Side-chain swaps in a nanobody against an L,D-TPase catalytic domain-containing protein

The target is an L,D-TPase catalytic domain-containing protein from Bacillota.

Target sequence, possibly a single domain of the protein: MNPIPQRKIMIRRSSRQIELYDGNQLLACYPCAVGKNATPTPLGNYAVSTKVINPGGAFGTRWLGLSLPDYGIHGTNKPSSIGTQASLGCIRMHNHHVEALYNQVGVGTPVVITE

Starting nanobody, numbered sequentially along the chain: EVQLVESGGGLVQAGGSLRLFCAASGFTVSSYWISWLRQAPGKRREWVALIFKKGRTEYADSVKDRFTISRDNAKNTVSLQMNSLKPEDTAIYFCARETLIRRGEYAYFDKYWGQGTQVTVSS

Predicted complex (target, then binder):
Amino acid sequence: MNPIPQRKIMIRRSSRQIELYDGNQLLACYPCAVGKNATPTPLGNYAVSTKVINPGGAFGTRWLGLSLPDYGIHGTNKPSSIGTQASLGCIRMHNHHVEALYNQVGVGTPVVITE
Amino acid sequence: EVQLVESGGGLVQAGGSLRLFCAASGFTVSSYWISWLRQAPGKRREWVALIFKKGRTEYADSVKDRFTISRDNAKNTVSLQMNSLKPEDTAIYFCARETLIRRGEYAYFDKYWGQGTQVTVSS
């Protein structure tokens, strides 16, 4: 199956945005929270390694694990933190946004974290 | 057998400090995500802090910069240092081990719980 052949997640750390692409076409842009300056979200090229429904707690409704151990894109029970540098490294999204992202990507989807 | 035993709770004045401990047996604490949660009277259990396998930590916004989760691999324990305590921190505190369970095309985290330790912060 090749339903998402060129899908890629771009995380813009400086603007605190998550972008979903299909090839060169931007499909969606979501606000997010990223790591504080003292514990920054590491730049680099990763991939979705695991997908978890209803992780609960601070992770909200979805967890998309990265190929970087212990890092993920996830929901939140503190939506007021979205758009800020509030985490110790993980990427937080509104629950309905991470649910939409979860449904549009699979394990192996590239995730690029840049400024 | 997997067990988590919390200790260190007690009565403390507002502004004070307290250190909680979670002693684990039946597994190695560095091999799992370990979290602290709390439950105030009449409220749902809420997440407080998490330590990942490689030692990175996360905190609920309500406790950030006041609470510190840490791990002692030699003693197989996780601790929660609680500073600048407020009456709203009054709760039973639980530690939990997160276990990944795969069910077909999705996964979820199941939790092993301790029995909890009471923290009471008087004003």
């Amino acid at each position: 199956m090749n339903p998402i052949p060129q899908r890629k997640i771009m995380i813009r750390r400086s603007s605190r945005q998550i972008e979903l692409y299909d090839g060169n076409q931007l499909l969606a842009c979501y606000p997010c929270a990223v790591g504080k300056n003292a514990t920054p979200t590491p730049l680099g090229n990763y991939a979705v390694s695991t997908k978890v429904i209803n992780p609960g707690g601070a992770f909200g409704t979805r967890w998309l694990g990265l190929s970087l151990p212990d890092y993920g894109i996830h929901g939140t029970n503190k939506p007021s933190s979205i758009g800020t540098q509030a985490s110790l490294g993980c990427i937080r999204m509104h629950n309905h946004h991470v649910e939409a992202l979860y449904n549009q990507v699979g394990v192996g989807t590239p995730v690029v974290i840049t400024e | 057998e997997v067990q988590l035993v919390e200790s260190g709770g007690g009565l403390v004045q507002a502004g004070g400090s307290l250190r909680l401990f979670c002693a684990a047996s039946g597994f190695t604490v560095s091999s799992y995500w370990i979290s602290w949660l709390r439950q105030a009277p009449g409220k749902r259990r809420e997440w407080v802090a998490l330590i990942f396998k490689k030692g990175r930590t996360e905190y609920a916004d309500s406790v950030k910069d006041r609470f510190t989760i840490s791990r002692d691999n030699a003693k197989n324990t996780v601790s929660l240092q609680m500073n600048s305590l407020k009456p709203e921190d009054t709760a039973i505190y639980f530690c939990a081990r997160e276990t990944l369970i795969r069910r077909g095309e999705y996964a979820y985290f199941d939790k092993y719980w301790g029995q909890g330790t009471q923290v009471t912060v008087s004003s």

Every structure and every verdict here comes from computation, and none from measurement.

The first mutant is W33H, in the binder's CDR1. Its predicted affinity for the target is lower than that of the starting design, which remains the baseline. Histidine is smaller and more polar than tryptophan, so lost hydrophobic surface is a possible cause, but neither design can be placed on the target reliably enough to check.

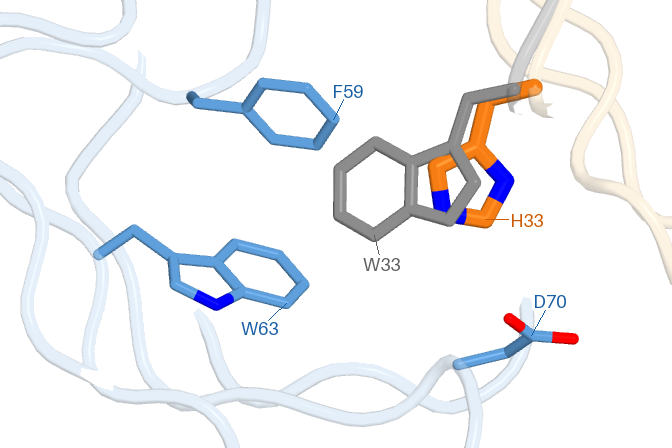
W33H near target Phe59, Trp63 and Asp70, with the old side chain in gray, the new one in orange and the target's residues in blue. In every panel, a dashed line is a polar contact in that particular model; the description keeps to bonds found in a majority of the models.

If F109S is engineered into CDR3, the target is expected to find the binder a looser partner. The swap trades a greasy ring for a small hydroxyl side chain with much less surface to bury. Both binding modes are uncertain, so contacts cannot explain the result. The binder keeps Phe109.

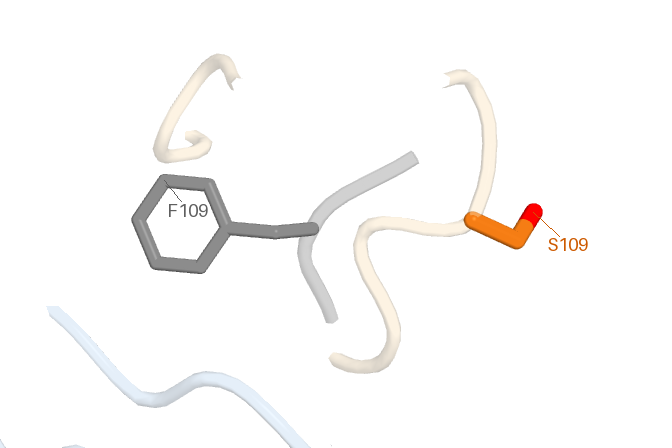
F109S, with the old binder laid onto the new pose and no target residue close enough to be drawn.

The R56N+E105Y mutant shows reduced predicted binding. It removes a positive charge from CDR2 and replaces a negative charge in CDR3 with an aromatic ring. There is no dependable pose before or after, and because the swaps come together, this comparison cannot pin the loss on either. Neither is kept.

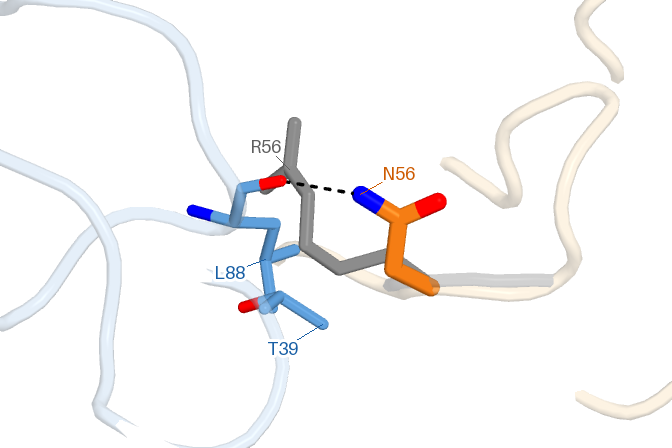
R56N near target Thr39 and Leu88, with the old binder laid onto the new pose.

If R56L goes ahead on its own, the baseline is predicted to remain the better binder. Leucine preserves some of arginine's hydrocarbon bulk at this CDR2 position but gives up its reach, charge and hydrogen-bond donors. With the placement still unresolved, there is no telling which of those matters. Arg56 stays in the binder.

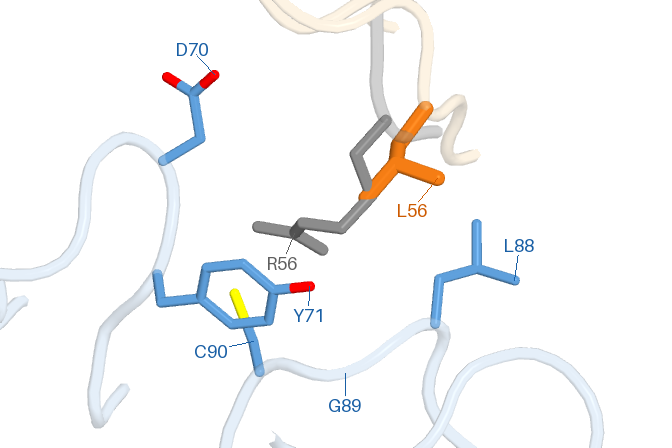
R56L with target Asp70, Tyr71, Leu88, Gly89 and Cys90.

For L50F+F109M, the computed affinity is lower than the baseline's. Both swaps stay hydrophobic while changing shape: CDR2 gains a bulky ring, and CDR3 exchanges a ring for a flexible chain. Being greasy may not be enough at one or both positions, though no trustworthy pose supports that reading. Both swaps are dropped.

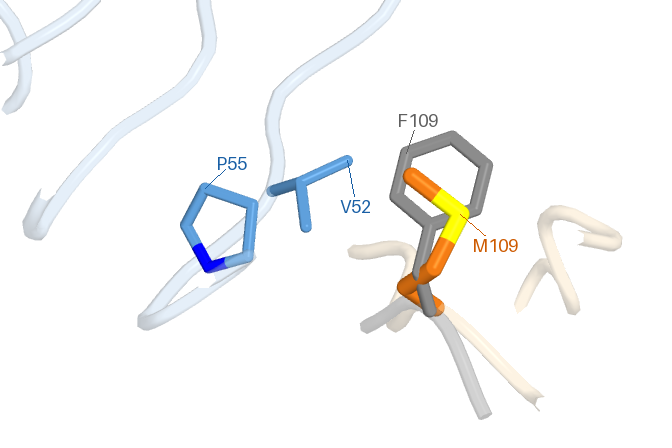
F109M with target Val52 and Pro55.

With Y108E engineered into CDR3, the binder is predicted to be a tighter partner for the target. The complex now has a credible pose, which the starting design lacks. Yet the new Glu108 only grazes target Val52, so its own contacts do not explain why an acid does better than an aromatic ring here. This mutant becomes the baseline.

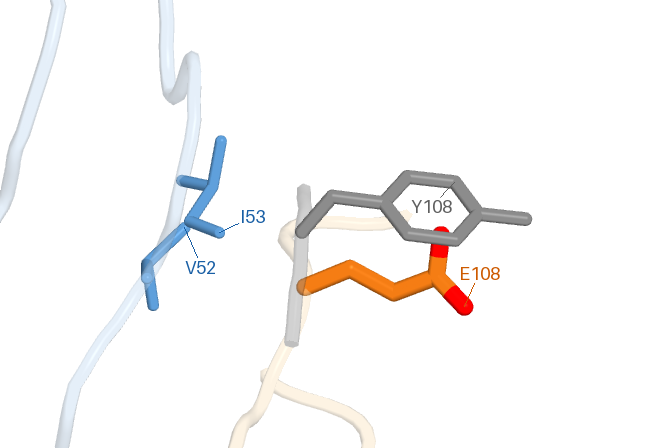
Y108E with target Val52 and Ile53.

The Y106D mutant, also in CDR3, shows improved binding in the prediction. The binder's Tyr106 makes only glancing contact with target Lys51 and Tyr102. Asp106 instead settles against target Ile53 and Tyr102 and forms a hydrogen bond with the latter. The likely lesson is that a short hydrogen-bond acceptor fits where a large ring finds little to do. Y106D is carried forward.

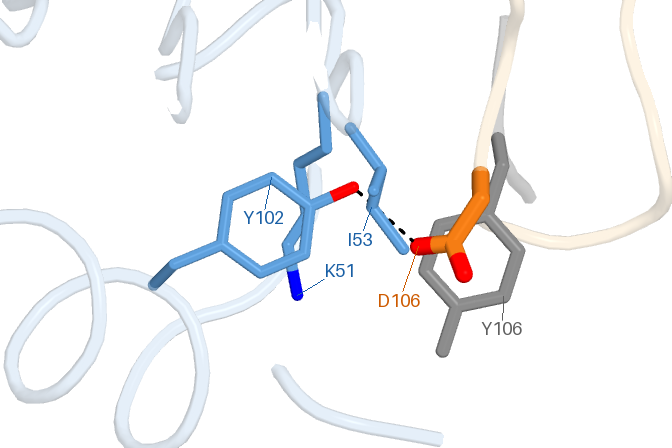
Y106D with target Lys51, Ile53 and Tyr102.

If T57S+E108Y goes ahead, the baseline is expected to be outperformed. In CDR2, Ser57 skims target Leu88 just as threonine does. In CDR3, the restored Tyr108 brushes target Val52 and Ile53, where glutamate reaches only Val52. The clearer changes are elsewhere in that loop: binder Glu105 comes to rest on target Gly106 and Val107, and binder Ala107 on target Val52, while binder Leu100 leaves target Thr50.

This suggests that CDR3 seats itself differently, although neither swap can take the credit alone. Tyr108 also returns to a loop that now carries Asp106, so the earlier comparison with glutamate need not hold here. Both swaps enter the baseline.

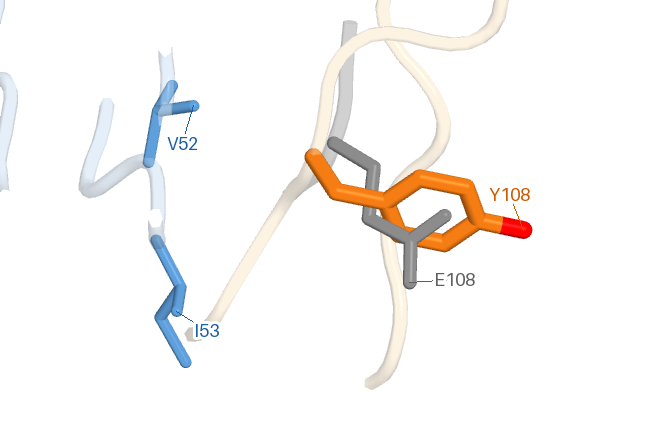
E108Y with target Val52 and Ile53.

The modelled affinity of the K53T mutant is about the same as the baseline's. In CDR2, Lys53 hydrogen-bonds to target Asp70 through its backbone. Thr53 keeps that bond and adds one from its side chain, with no evident benefit. Perhaps the new bond only repays the cost of taking a hydroxyl out of water, or of losing a positive charge near an acid. The baseline keeps Lys53.

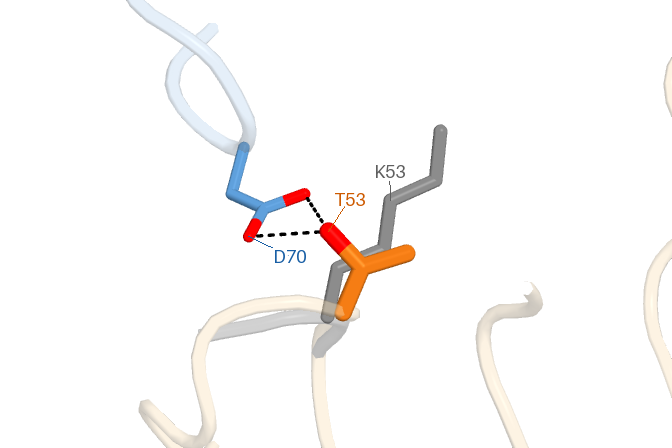
K53T with target Asp70.

If R56N is engineered into this baseline by itself, the predicted result is a far looser partner for the target. The binder's Arg56 hydrogen-bonds to the backbone of target Asp70 and Leu88 and lies against target Tyr71, bridging separate loops. Asn56 merely leans on Leu88, presumably because it is too short to span that gap. The effect reaches CDR3 as well, where binder Glu105 loses its packing against target Gly106 and Val107, and binder Ala107 its packing against target Val52. The swap is rejected.

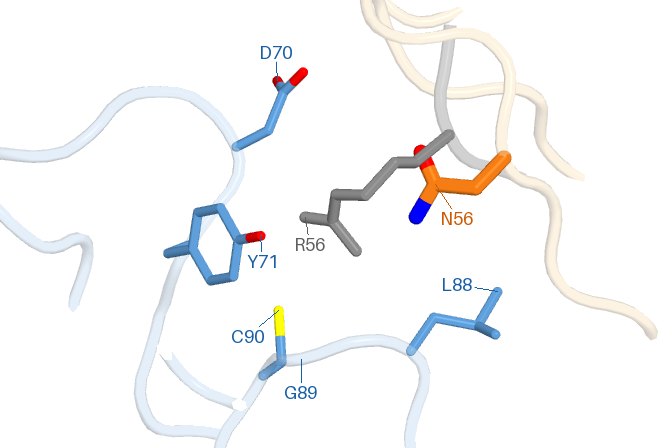
R56N with target Asp70, Tyr71, Leu88, Gly89 and Cys90.

The E105W mutant shows reduced computed binding. Glu105, in CDR3, sits against target Lys51, Gly106 and Val107 and hydrogen-bonds to the backbone of Val107. Trp105 makes no lasting contact with the target at all. A carboxylate can accept a bond from a backbone amide and suits the neighborhood of a lysine, whereas an indole offers neither advantage, which may be why its extra surface goes unused. The binder keeps Glu105.

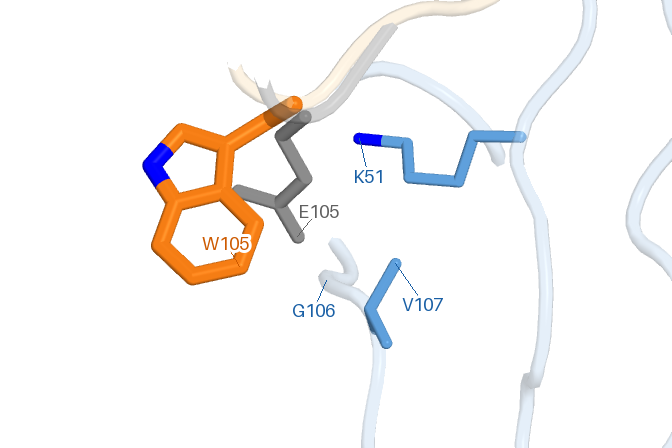
E105W with target Lys51, Gly106 and Val107.

If S57F goes ahead in CDR2, the mutant is predicted to outperform the baseline. Serine hardly reaches target Leu88, while the phenylalanine ring packs against it, a natural pairing of nonpolar side chains. The neighboring residues also engage target Asp70 more closely: binder Gly55 and Arg56 gain backbone hydrogen bonds to it, and Arg56 now presses against it too.

In exchange, binder Trp33 loses its hydrogen bond to target Asp70, and binder Glu105 its packing against target Gly106. The ring plausibly steadies CDR2 enough to outweigh those losses. S57F joins the baseline.

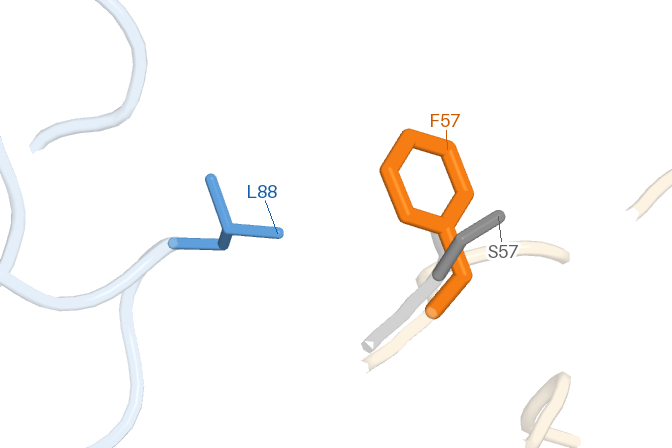
S57F with target Leu88.

For K54S, another CDR2 swap, the predicted affinity is lower than the baseline's. The binder's Lys54 lies against target Asp70 and bonds to it through the backbone. Ser54 retains the backbone bond but replaces the packing with a side-chain hydrogen bond, and binder Trp33 regains its own bond to Asp70. Meanwhile, binder Gly55 and Arg56 lose their backbone bonds to that aspartate, and binder Phe52 comes off target Trp63. The long, positive lysine seems to support a loop arrangement worth more than the added bonds, and it stays.

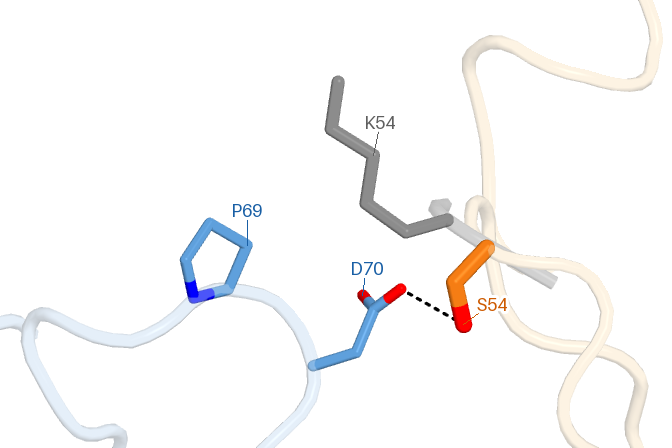
K54S with target Pro69 and Asp70.

With R56S engineered into CDR2, the target is expected to find the binder a much looser partner. In this baseline, Arg56 bonds to target Asp70 through its own backbone, reaches the backbone of target Asp70 and Leu88 with its side chain, and rests on Asp70 and Tyr71. Ser56 holds no stable contact with the target.

Its neighbors suffer too. Binder Phe52 loses its packing against target Trp63, while binder Lys54 stops packing against target Asp70 and binder Gly55 stops bonding to it. The bond from binder Trp33 to Asp70 returns but evidently does not compensate. The baseline is unchanged.

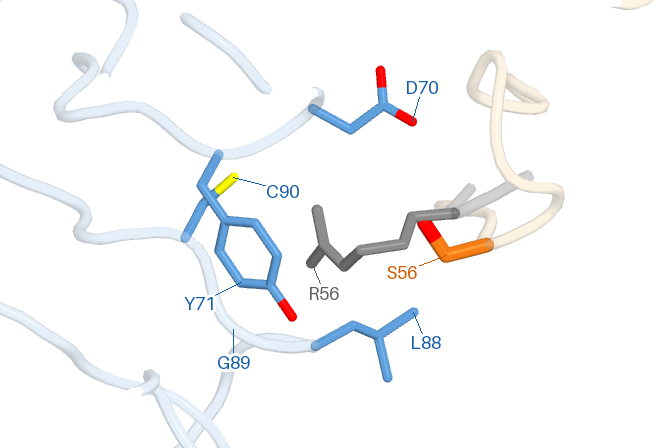
R56S with target Asp70, Tyr71, Leu88, Gly89 and Cys90.

The R56V mutant shows greatly reduced predicted binding, and the complex no longer has a reliable pose. Valine is short, branches close to the backbone and has no side-chain donors, so it probably cannot replace arginine's links to target Asp70 and Leu88. There are no new contacts to check that against. The swap is discarded.

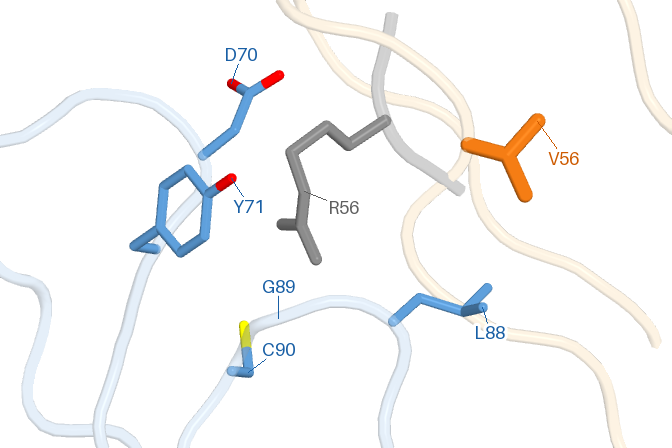
R56V with target Asp70, Tyr71, Leu88, Gly89 and Cys90, the mutant laid onto the earlier design's pose.

If R56Y goes ahead, the baseline is predicted to be the better binder by a wide margin. The binder's Tyr56 still packs against target Tyr71, but arginine's hydrogen bonds to target Asp70 and Leu88 are gone, as is the backbone bond from binder Gly55 to Asp70. Binder Trp33 bonds to Asp70 again, and binder Glu58 gains a salt bridge with target Arg92, without rescuing the design. Bulk and contact with Tyr71 therefore appear insufficient without arginine's charged, hydrogen-bonding tip. The binder keeps Arg56.

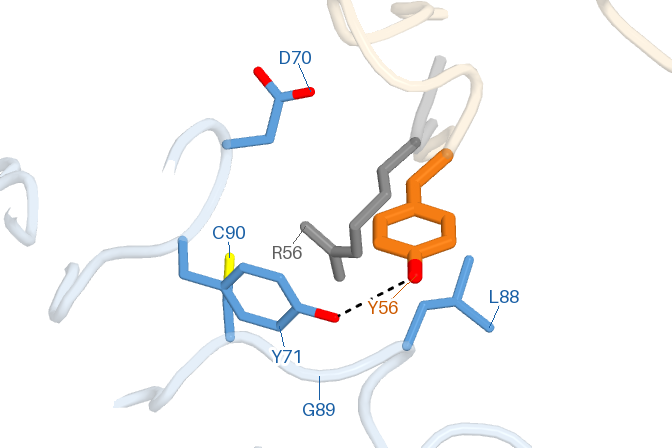
R56Y with target Asp70, Tyr71, Leu88, Gly89 and Cys90.

The best design of the series is the baseline established by S57F. Since position 108 is back to tyrosine, it differs from the start only by T57F+Y106D. It is predicted to bind far better than the starting design, with moderate confidence in the modelled interface.

Its sequence is: EVQLVESGGGLVQAGGSLRLFCAASGFTVSSYWISWLRQAPGKRREWVALIFKKGRFEYADSVKDRFTISRDNAKNTVSLQMNSLKPEDTAIYFCARETLIRRGEDAYFDKYWGQGTQVTVSS

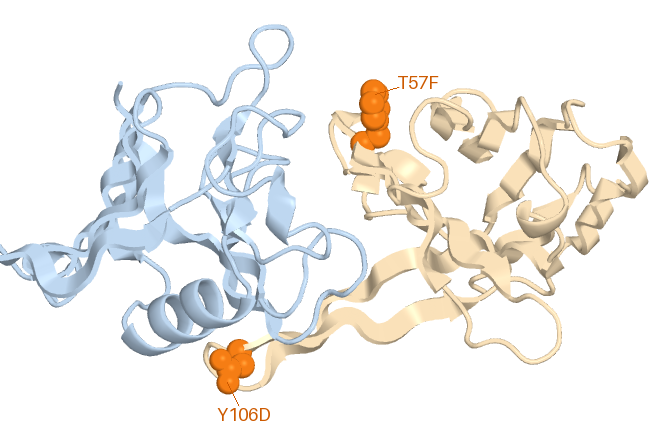
The whole final complex, with the target in pale blue, the binder in pale orange and the side chains that differ from the start as orange spheres.

For this target, the predictions favor above all a CDR2 that wraps target Asp70 in backbone hydrogen bonds from binder residues 53 to 56. Position 56 calls for arginine, which links the target's Asp70 and Leu88 loops while resting on Tyr71. Phenylalanine is preferred to serine at binder position 57, beside target Leu88, and lysine to serine at 54, while position 53 accepts either lysine or threonine.

In CDR3, the predictions favor acidic hydrogen-bond acceptors: Glu105 for the backbone of target Val107, and Asp106 for Tyr102 on a target helix. Binder Ala107 pairs backbone to backbone with the target strand at Lys51 and Ile53. Binder Tyr108 lies on target Ile53, though the preference at 108 is unsettled, and binder Phe109 covers target Val52 and Pro55.

The modelled interface also has a hydrophobic patch, where binder Trp33, Leu50 and Phe52 gather on target Phe59, with both aromatics reaching target Trp63. In the binder's framework, Trp47 sits on target Gly57 and Ala58, Asp61 forms a salt bridge with target Lys78, and Lys64 lies near the like charge of target Lys36. No mutant tests these framework contacts.

The predictions argue against replacing binder Arg56, shrinking the aromatics at 33 or 109, or putting large rings at 105 or 106. They also give no reason to chase an extra hydrogen bond or salt bridge when it comes at the cost of the CDR2 backbone's hold on target Asp70.